# Substitutions in a minibinder against a MerR family regulator

This site asks a binder to cover a largely nonpolar, mostly helical surface while accommodating the charged side chains and backbone polar groups scattered across it. The target is a MerR family transcriptional regulator from Actinomycetes, possibly a single domain of the protein.

Target sequence: MRIGELSRRTGVPVPTIKYYIREGLLPAGQLTSPNQASYDEAHERRLRLIRALLDVGGLKVAAIAEVLTAVDKPGTSVHKVLGVATELIVPTYADVEPDAALDAARKEVRDLIARRGWLTDDDSPAGEALAMALAALNRAGHGAFAEVLDAYADAAEQIARADLAYVARLAGLDDLVESAVVGTVLGDSLIASLRRLAQADGSARVYENDEAGADDVAGADDETPGDKARADGKSRGGLKARAGRGTSANDKTPG

Starting 65-residue minibinder: SLSPSEMAKIIQIANIASFLLSALKVYLKKLEDNGGSEEEKEEVRELIKEVEEIIKILAKIIRSQ

Here is the predicted structure of the unmutated complex.
Amino acid sequence: MRIGELSRRTGVPVPTIKYYIREGLLPAGQLTSPNQASYDEAHERRLRLIRALLDVGGLKVAAIAEVLTAVDKPGTSVHKVLGVATELIVPTYADVEPDAALDAARKEVRDLIARRGWLTDDDSPAGEALAMALAALNRAGHGAFAEVLDAYADAAEQIARADLAYVARLAGLDDLVESAVVGTVLGDSLIASLRRLAQADGSARVYENDEAGADDVAGADDETPGDKARADGKSRGGLKARAGRGTSANDKTPG
Amino acid sequence: SLSPSEMAKIIQIANIASFLLSALKVYLKKLEDNGGSEEEKEEVRELIKEVEEIIKILAKIIRSQ
Repeated sequence: MRIGELSRRTGVPVPTIKYYIREGLLPAGQLTSPNQASYDEAHERRLRLIRALLDVGGLKVAAIAEVLTAVDKPGTSVHKVLGVATELIVPTYADVEPDAALDAARKEVRDLIARRGWLTDDDSPAGEALAMALAALNRAGHGAFAEVLDAYADAAEQIARADLAYVARLAGLDDLVESAVVGTVLGDSLIASLRRLAQADGSARVYENDEAGADDVAGADDETPGDKARADGKSRGGLKARAGRGTSANDKTPG
Repeated sequence: SLSPSEMAKIIQIANIASFLLSALKVYLKKLEDNGGSEEEKEEVRELIKEVEEIIKILAKIIRSQ
């Protein structure tokens, strides 16, 4: 296909496609004449990956270039996506000093995996990243934050079940590579955003309850109407709480 | 001795590889349940082994820092 058709199929402007070619993110098209280049489905797939990593992932162009040099032809793209990692064994190990905080955090991760019954290695990249985060919390004096790990593990299991259910619907092997990149980068962004929204909601409910609770006697919620009948109906701060609603705050039927 | 930026890239590659591994295992299970060809199942099993090995290499790099 010509560059115009590639642009229409992917929604990526032609100048942007040419920029990606100059930066090495996208292979050059195959020349069909001195002034014309042809592009194929591999170019289309790569553009979709580039857009996903930029638009939501927040990765810099250089980082995307490294990921994308590893994502090449279908069928060999797994080898090339991860072949960069094989070449990254080039660094000779400098002597690594023992890190007591990191070793303690690694033990916490092993203990978590064991008590959850998770079928995974504790020395995996995710296990090590978790250990590094826990060690950083301990060094910063926030080691008590690790008390949330089981609650976070519960949430992570729900998220993982949703992820795997989505992947199970995919039709072909070629979709799995794109889905792994998109699902990791965009999935992490979705979770981070949902967490912020849930935090805002939770704090708003605490603030509203604190103001309402400061005006109300404990146990006033859904209590026997007879007890409320003795209280003057307007003394419960009804002027402020009701003015804000403008609704059937008296929807609470006795019967 | 990786920089923080280089470490973040390695971790991101590892996260992508880990999700790919999970996806390949689900796909293999689907092939097994739906009577996929033995050739296709064997291809996916080989990919799983290769991805598992790369994840181990990435884990070593991360742990050595």

All structures and binding outcomes described here come from computation rather than experiment.

In the starting model, binder helix 1 lays Ile16, Phe19, Leu20 and Tyr27 along the target segment from Asp163 to Thr184. Binder helix 2 reaches target Leu82, Tyr93, Pro125 and Glu128. Every substitution is in the binder, and each mutant is compared with its parent, the best design at that point.

## F19Y/S64A

F19Y/S64A is predicted to be inconsequential for binding. Binder Tyr19 keeps the neighbours of the phenylalanine, target Asp163, Val167, Ser179, Ala180 and Gly183, with no evident gain from its hydroxyl. Binder Ala64 rests against target Tyr93 as the serine does. The starting design remains the parent.

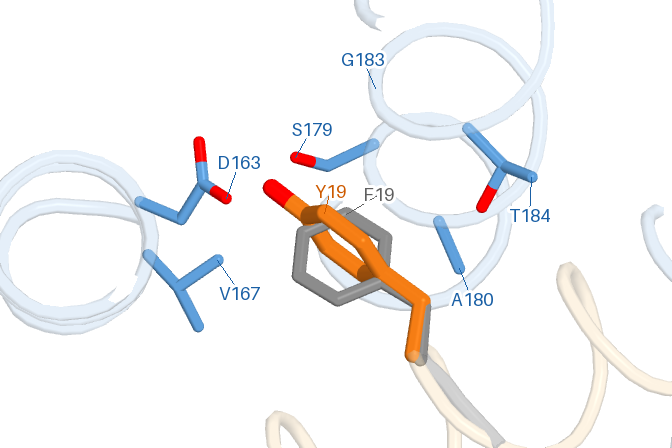
F19Y beside target Asp163, Val167 and Ala180, with the old side chain gray, the new one orange and target residues blue. Here and below, any dashes link polar atoms that lie close in one sampled model; the discussion ignores those that don't recur across predictions.

## N15S/I54G/L58R/K60F

The modeled complex suggests that N15S/I54G/L58R/K60F tightens binding. Binder Leu58 only grazes target Pro125, whereas Arg58 lies against target Val81. Binder Phe60 turns the lysine's marginal contact with target Tyr93 into steady packing. Binder Gly54 gives up target Leu82, and position 15 stays at the fringe of target Thr184. The aromatic pairing and the arginine's long reach may outweigh the loss, although no substitution is isolated. This mutant becomes the parent.

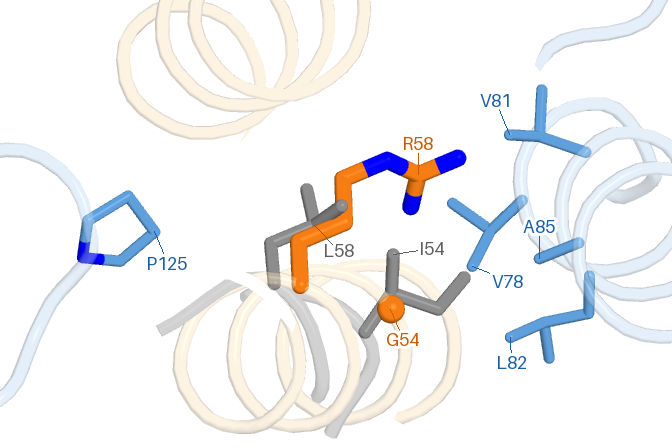
L58R and I54G with target Val81, Leu82 and Pro125.

## S15H/A23I/L47V/R63N

Predicted affinity for S15H/A23I/L47V/R63N is severely compromised, and the binder cannot be placed reliably. In the parent, binder Ala23 fits against target Val167 and Leu176, binder Leu47 meets target Leu173, and binder Arg63 forms a salt bridge with target Glu128. Crowding at 23, shorter reach at 47 or lost charge at 63 could each contribute, as could the bulkier histidine at 15. The parent is kept.

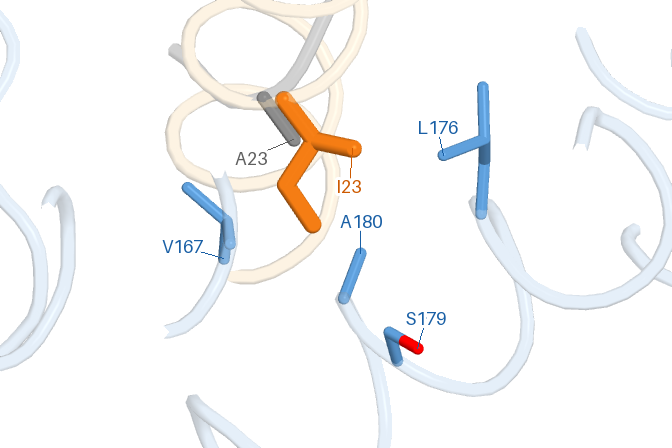
A23I among target Val167, Leu176, Ser179 and Ala180.

## I16Y/V26I/L47A

I16Y/V26I/L47A is predicted to be very harmful to binding, leaving no dependable bound arrangement. The parent's Ile16 sits on target Val181 and Thr184, and its Val26 on target Leu164 and Ala168. Tyrosine may be too large for the first site, and alanine at binder position 47 probably falls short of target Leu173. None of the three is carried forward.

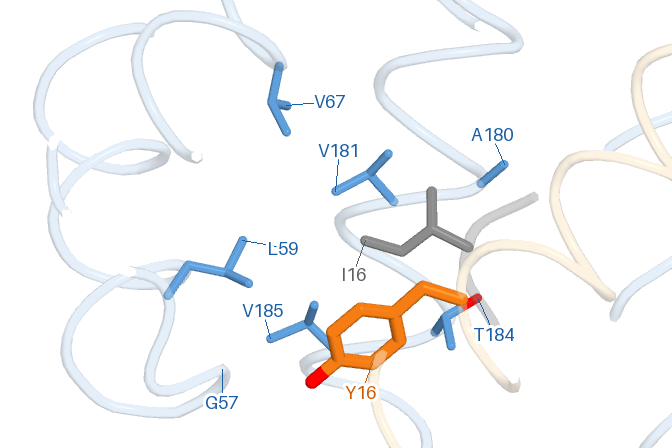
I16Y with target Val67, Ala180, Val181 and Thr184.

## E53K

The model suggests that E53K leaves binding essentially unchanged. Neither glutamate nor lysine holds a persistent contact with the target, which plausibly explains why a charge reversal matters so little. The parent stands.

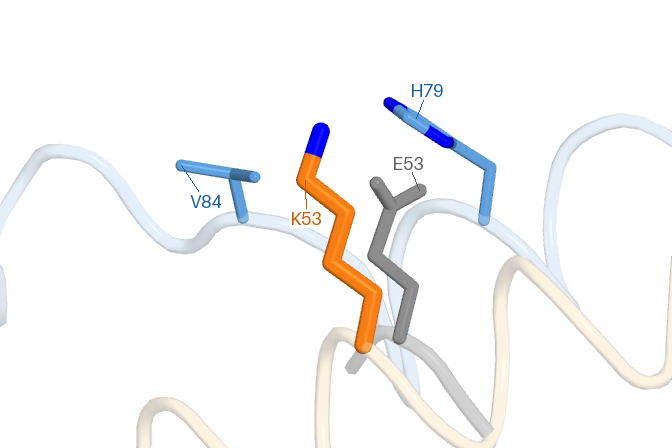
E53K with target His79 and Val84.

## I16F

Computed affinity for I16F is sharply reduced, and the binding mode becomes uncertain. This substitution isolates binder position 16, where isoleucine contacts target Val181 and Thr184. Phenylalanine is also hydrophobic, so shape is the likely difficulty: a broad, rigid ring may not fit where a compact, branched chain does. Binder Ile16 is retained.

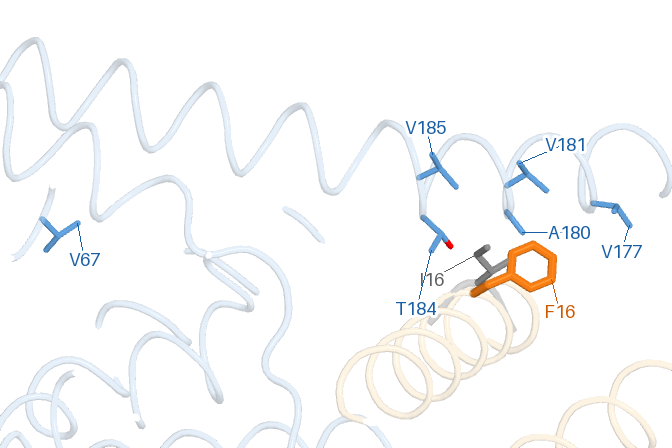
I16F among target Val67, Ala180, Val181 and Thr184.

## F19S/I57W/A59Y

For predicted binding, F19S/I57W/A59Y is strongly detrimental, and no credible complex emerges. Serine removes the ring with which binder Phe19 covers target Asp163, Val167, Ala180 and Gly183, a plausible cause. However, tyrosine also adds bulk where binder Ala59 meets target Ser124 and Pro125, and tryptophan enlarges a position with no stable target contact. The effects cannot be separated, and the parent is unchanged.

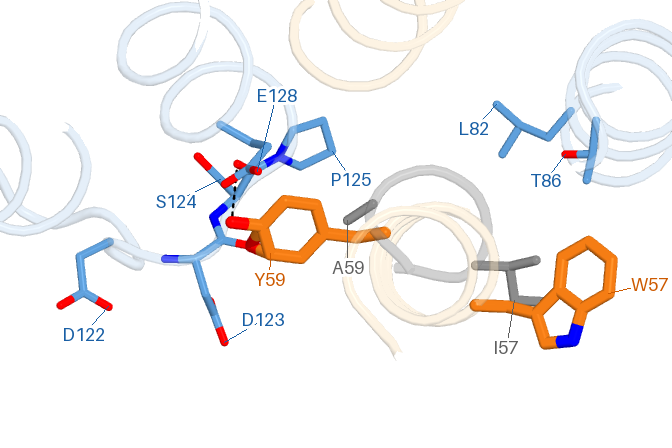
A59Y and I57W with target Leu82, Ser124, Pro125 and Glu128.

## K9L/V51T/E53K

The modeled complex indicates that K9L/V51T/E53K strengthens binding. Binder position 9 trades a salt bridge with target Glu66 for nonpolar contact with target Ala63. Exposed ion pairs often contribute little because water competes for both partners, so the exchange may be favorable. Binder Thr51 only brushes target Val78 and Leu82, and E53K is neutral alone. K9L is thus the likeliest contributor, though unproven. All three substitutions enter the parent.

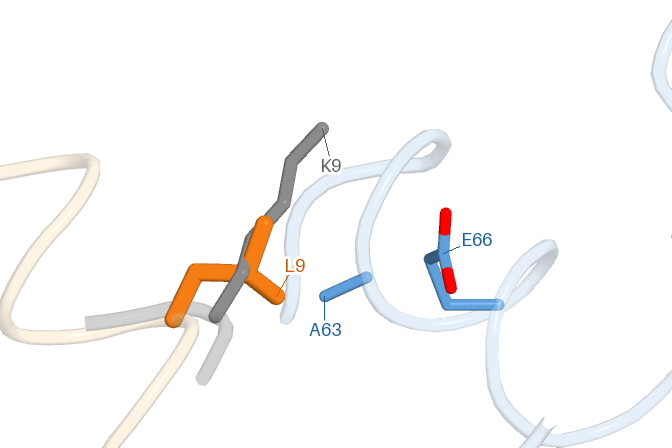
K9L beside target Ala63 and Glu66.

## L20N/L21A

Expected affinity for L20N/L21A is greatly diminished, with no well-defined placement on the target. The parent's Leu20 nestles against target Leu176, Val177 and Ala180, whose side chains offer an asparagine amide no hydrogen bonds. Binder Leu21 has no regular target partner, so the mismatch at 20 is the more direct inference. The mutant is set aside.

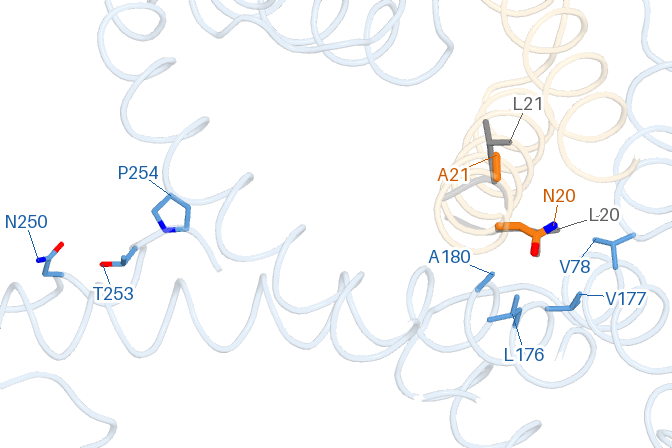
L20N and L21A with target Val78, Leu176, Val177 and Ala180.

## S64A

S64A has no appreciable consequence for predicted binding. Serine and alanine both skim target Val96 from near the binder's C terminus, where the hydroxyl appears dispensable. The parent keeps Ser64.

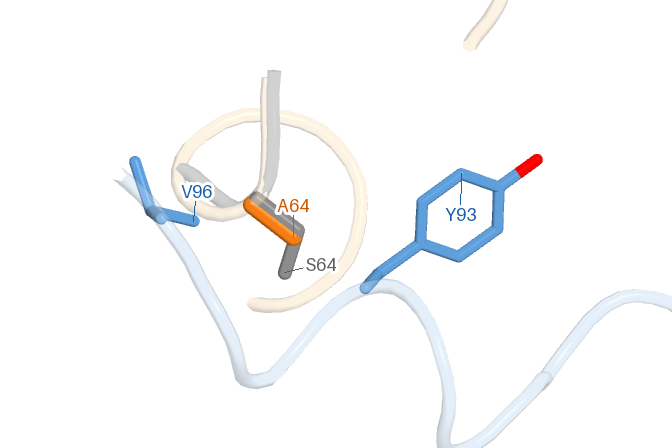
S64A near target Tyr93 and Val96.

## I16H/A59Y/S64L

Modeling suggests that I16H/A59Y/S64L loosens binding drastically, and the complex is no longer reliably defined. Histidine puts a polar ring where binder Ile16 contacts target Ala180, Val181 and Thr184. Given I16F, this alone could suffice, although A59Y, beside target Ser124 and Pro125, and the peripheral S64L cannot be excluded. The parent is retained.

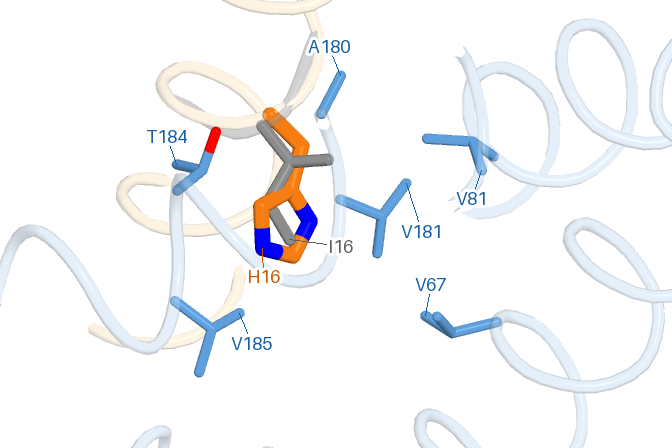
I16H with target Val67, Ala180, Val181 and Thr184.

## I11F/A59F

Predicted affinity for I11F/A59F is improved. Binder Ile11 makes no lasting contact, but Phe11 reaches target Ala129 and Met132, whose flexible thioether side chain suits an aromatic partner. Binder Phe59 keeps target Ser124 and Pro125 and extends to target Asp123 and Glu128, while binder Arg63 loses its packing against those two.

Either ring may supply the gain by burying more surface. Position 59 evidently has room for one, so bulk there is a doubtful explanation for the A59Y mutants. Both phenylalanines are carried forward.

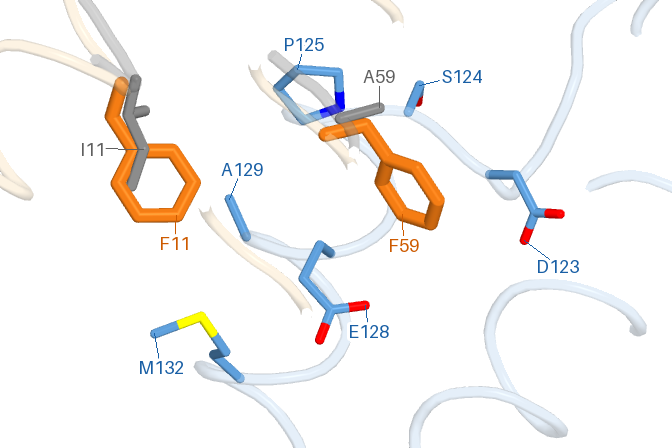
A59F and I11F with target Asp123, Pro125, Glu128, Ala129 and Met132.

## Q12L

Q12L is predicted to benefit binding. Both side chains contact target Leu59, but leucine presents hydrocarbon in place of an amide, probably a better match that costs less to desolvate. The gain comes even though binder Val26 loses target Val167 and binder Arg58 loses a hydrogen bond to the backbone of target Val81. This mutant becomes the parent.

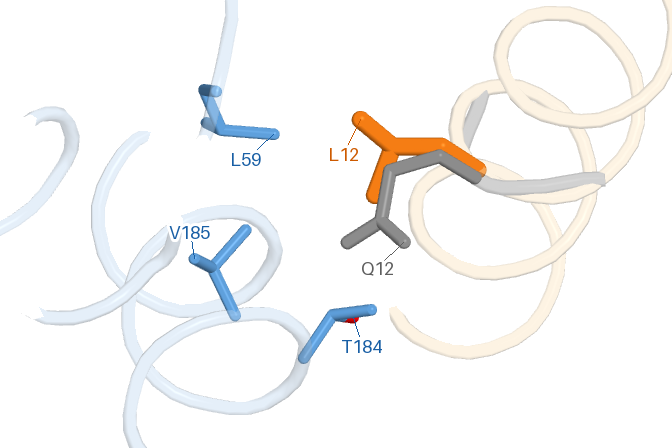
Q12L beside target Leu59, Thr184 and Val185.

## I13L/T51F/F59N

The model suggests that I13L/T51F/F59N greatly weakens binding, and it yields no trustworthy bound structure. Asparagine removes the binder ring that covers target Asp123, Ser124 and Pro125. The parent's Ile13 scarcely reaches target Val81 and its Thr51 has no consistent target partner, but reshaping either could disturb the binder's own helix packing. The cause is unresolved, and the parent stays.

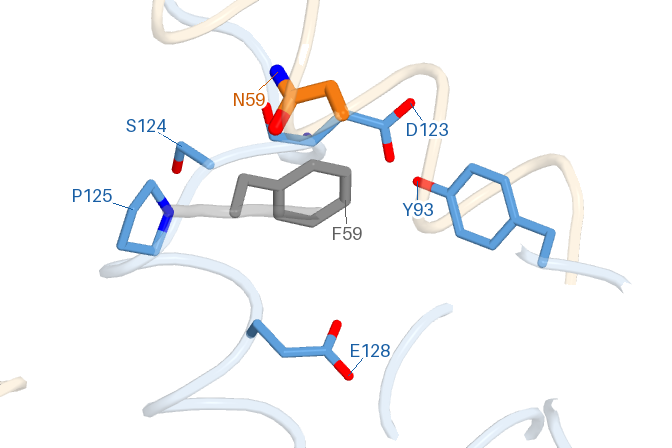
F59N, laid onto the parent's pose, with target Asp123, Ser124 and Pro125.

## E43L/G54S/I61M

Computed affinity for E43L/G54S/I61M is compromised. Binder Ile61 rests on target Ile89, a contact that the more flexible methionine does not maintain. Binder position 43 remains marginal to target Leu173, and position 54 still lacks a stable contact. The loss at 61 is the most apparent explanation, and binder Val26 regaining target Val167 does not compensate. The mutant is not adopted.

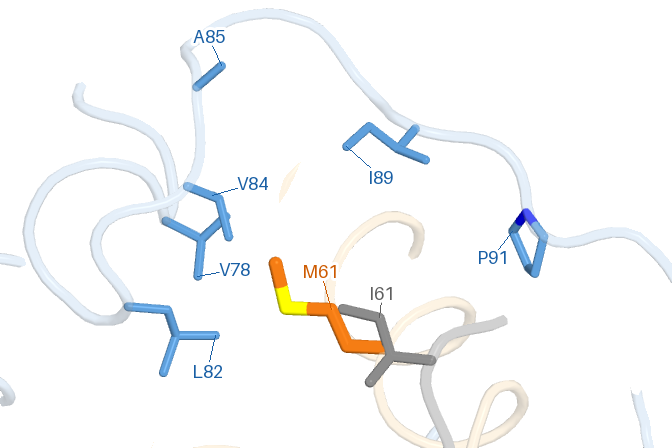
I61M with target Ala85, Ile89 and Pro91.

## K49E

K49E is inconsequential for modeled binding. Neither side chain engages the target persistently, so the reversed charge probably faces solvent. The parent keeps Lys49.

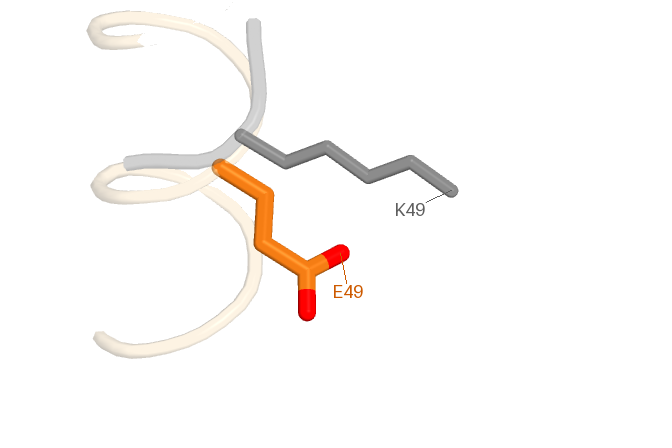
K49E, with no target residue close enough to be drawn.

## The resulting design

The best design is the Q12L mutant, which carries K9L/I11F/Q12L/N15S/V51T/E53K/I54G/L58R/A59F/K60F relative to the start. Its predicted binding is far better than that of the starting design, and its interface is modeled with confidence.

Final sequence: SLSPSEMALIFLIASIASFLLSALKVYLKKLEDNGGSEEEKEEVRELIKETEKGIKIRFFIIRSQ

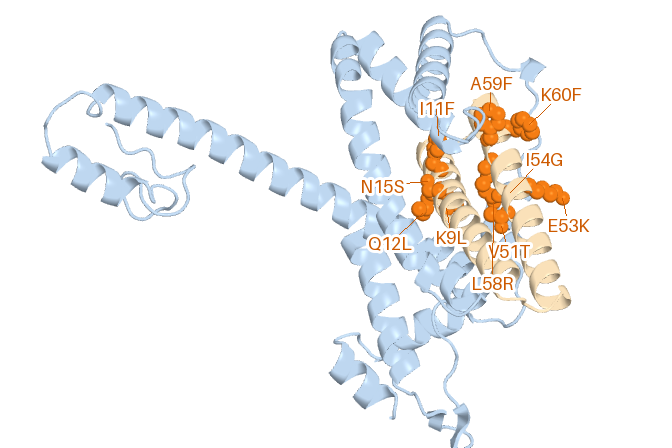
The whole final complex, with the target pale blue, the binder pale orange and side chains that differ from the start as orange spheres.

## What this target wants from a binder

The predictions favor a closely fitted nonpolar face on binder helix 1. Its centre comprises a branched aliphatic Ile16 against target Val181 and Thr184, an aromatic Phe19 over target Val167 and Ala180, and Leu20 and a small Ala23 beside target Leu176. Binder Tyr27 and Leu47 cover target Leu173, while binder Lys30 hydrogen-bonds to the target backbone.

Around this centre, the models favor further hydrophobic contact, most clearly binder Leu12 against target Leu59. Support from combined substitutions extends to binder Leu9, Phe11, Phe59, Phe60 and Ile61, which face target Ala63, Met132, Pro125, Tyr93 and Ile89, respectively. Binder Arg63 complements the acidic target residues Asp123 and Glu128.

The firmest predicted liability is a ring at binder position 16. Polar replacements at 19, 20 or 59, added bulk at 23 and shortening at 47 also warrant caution, although each appears only alongside other substitutions. Charge reversals at 49 and 53 and removal of the hydroxyl at 64 are expected to make little difference.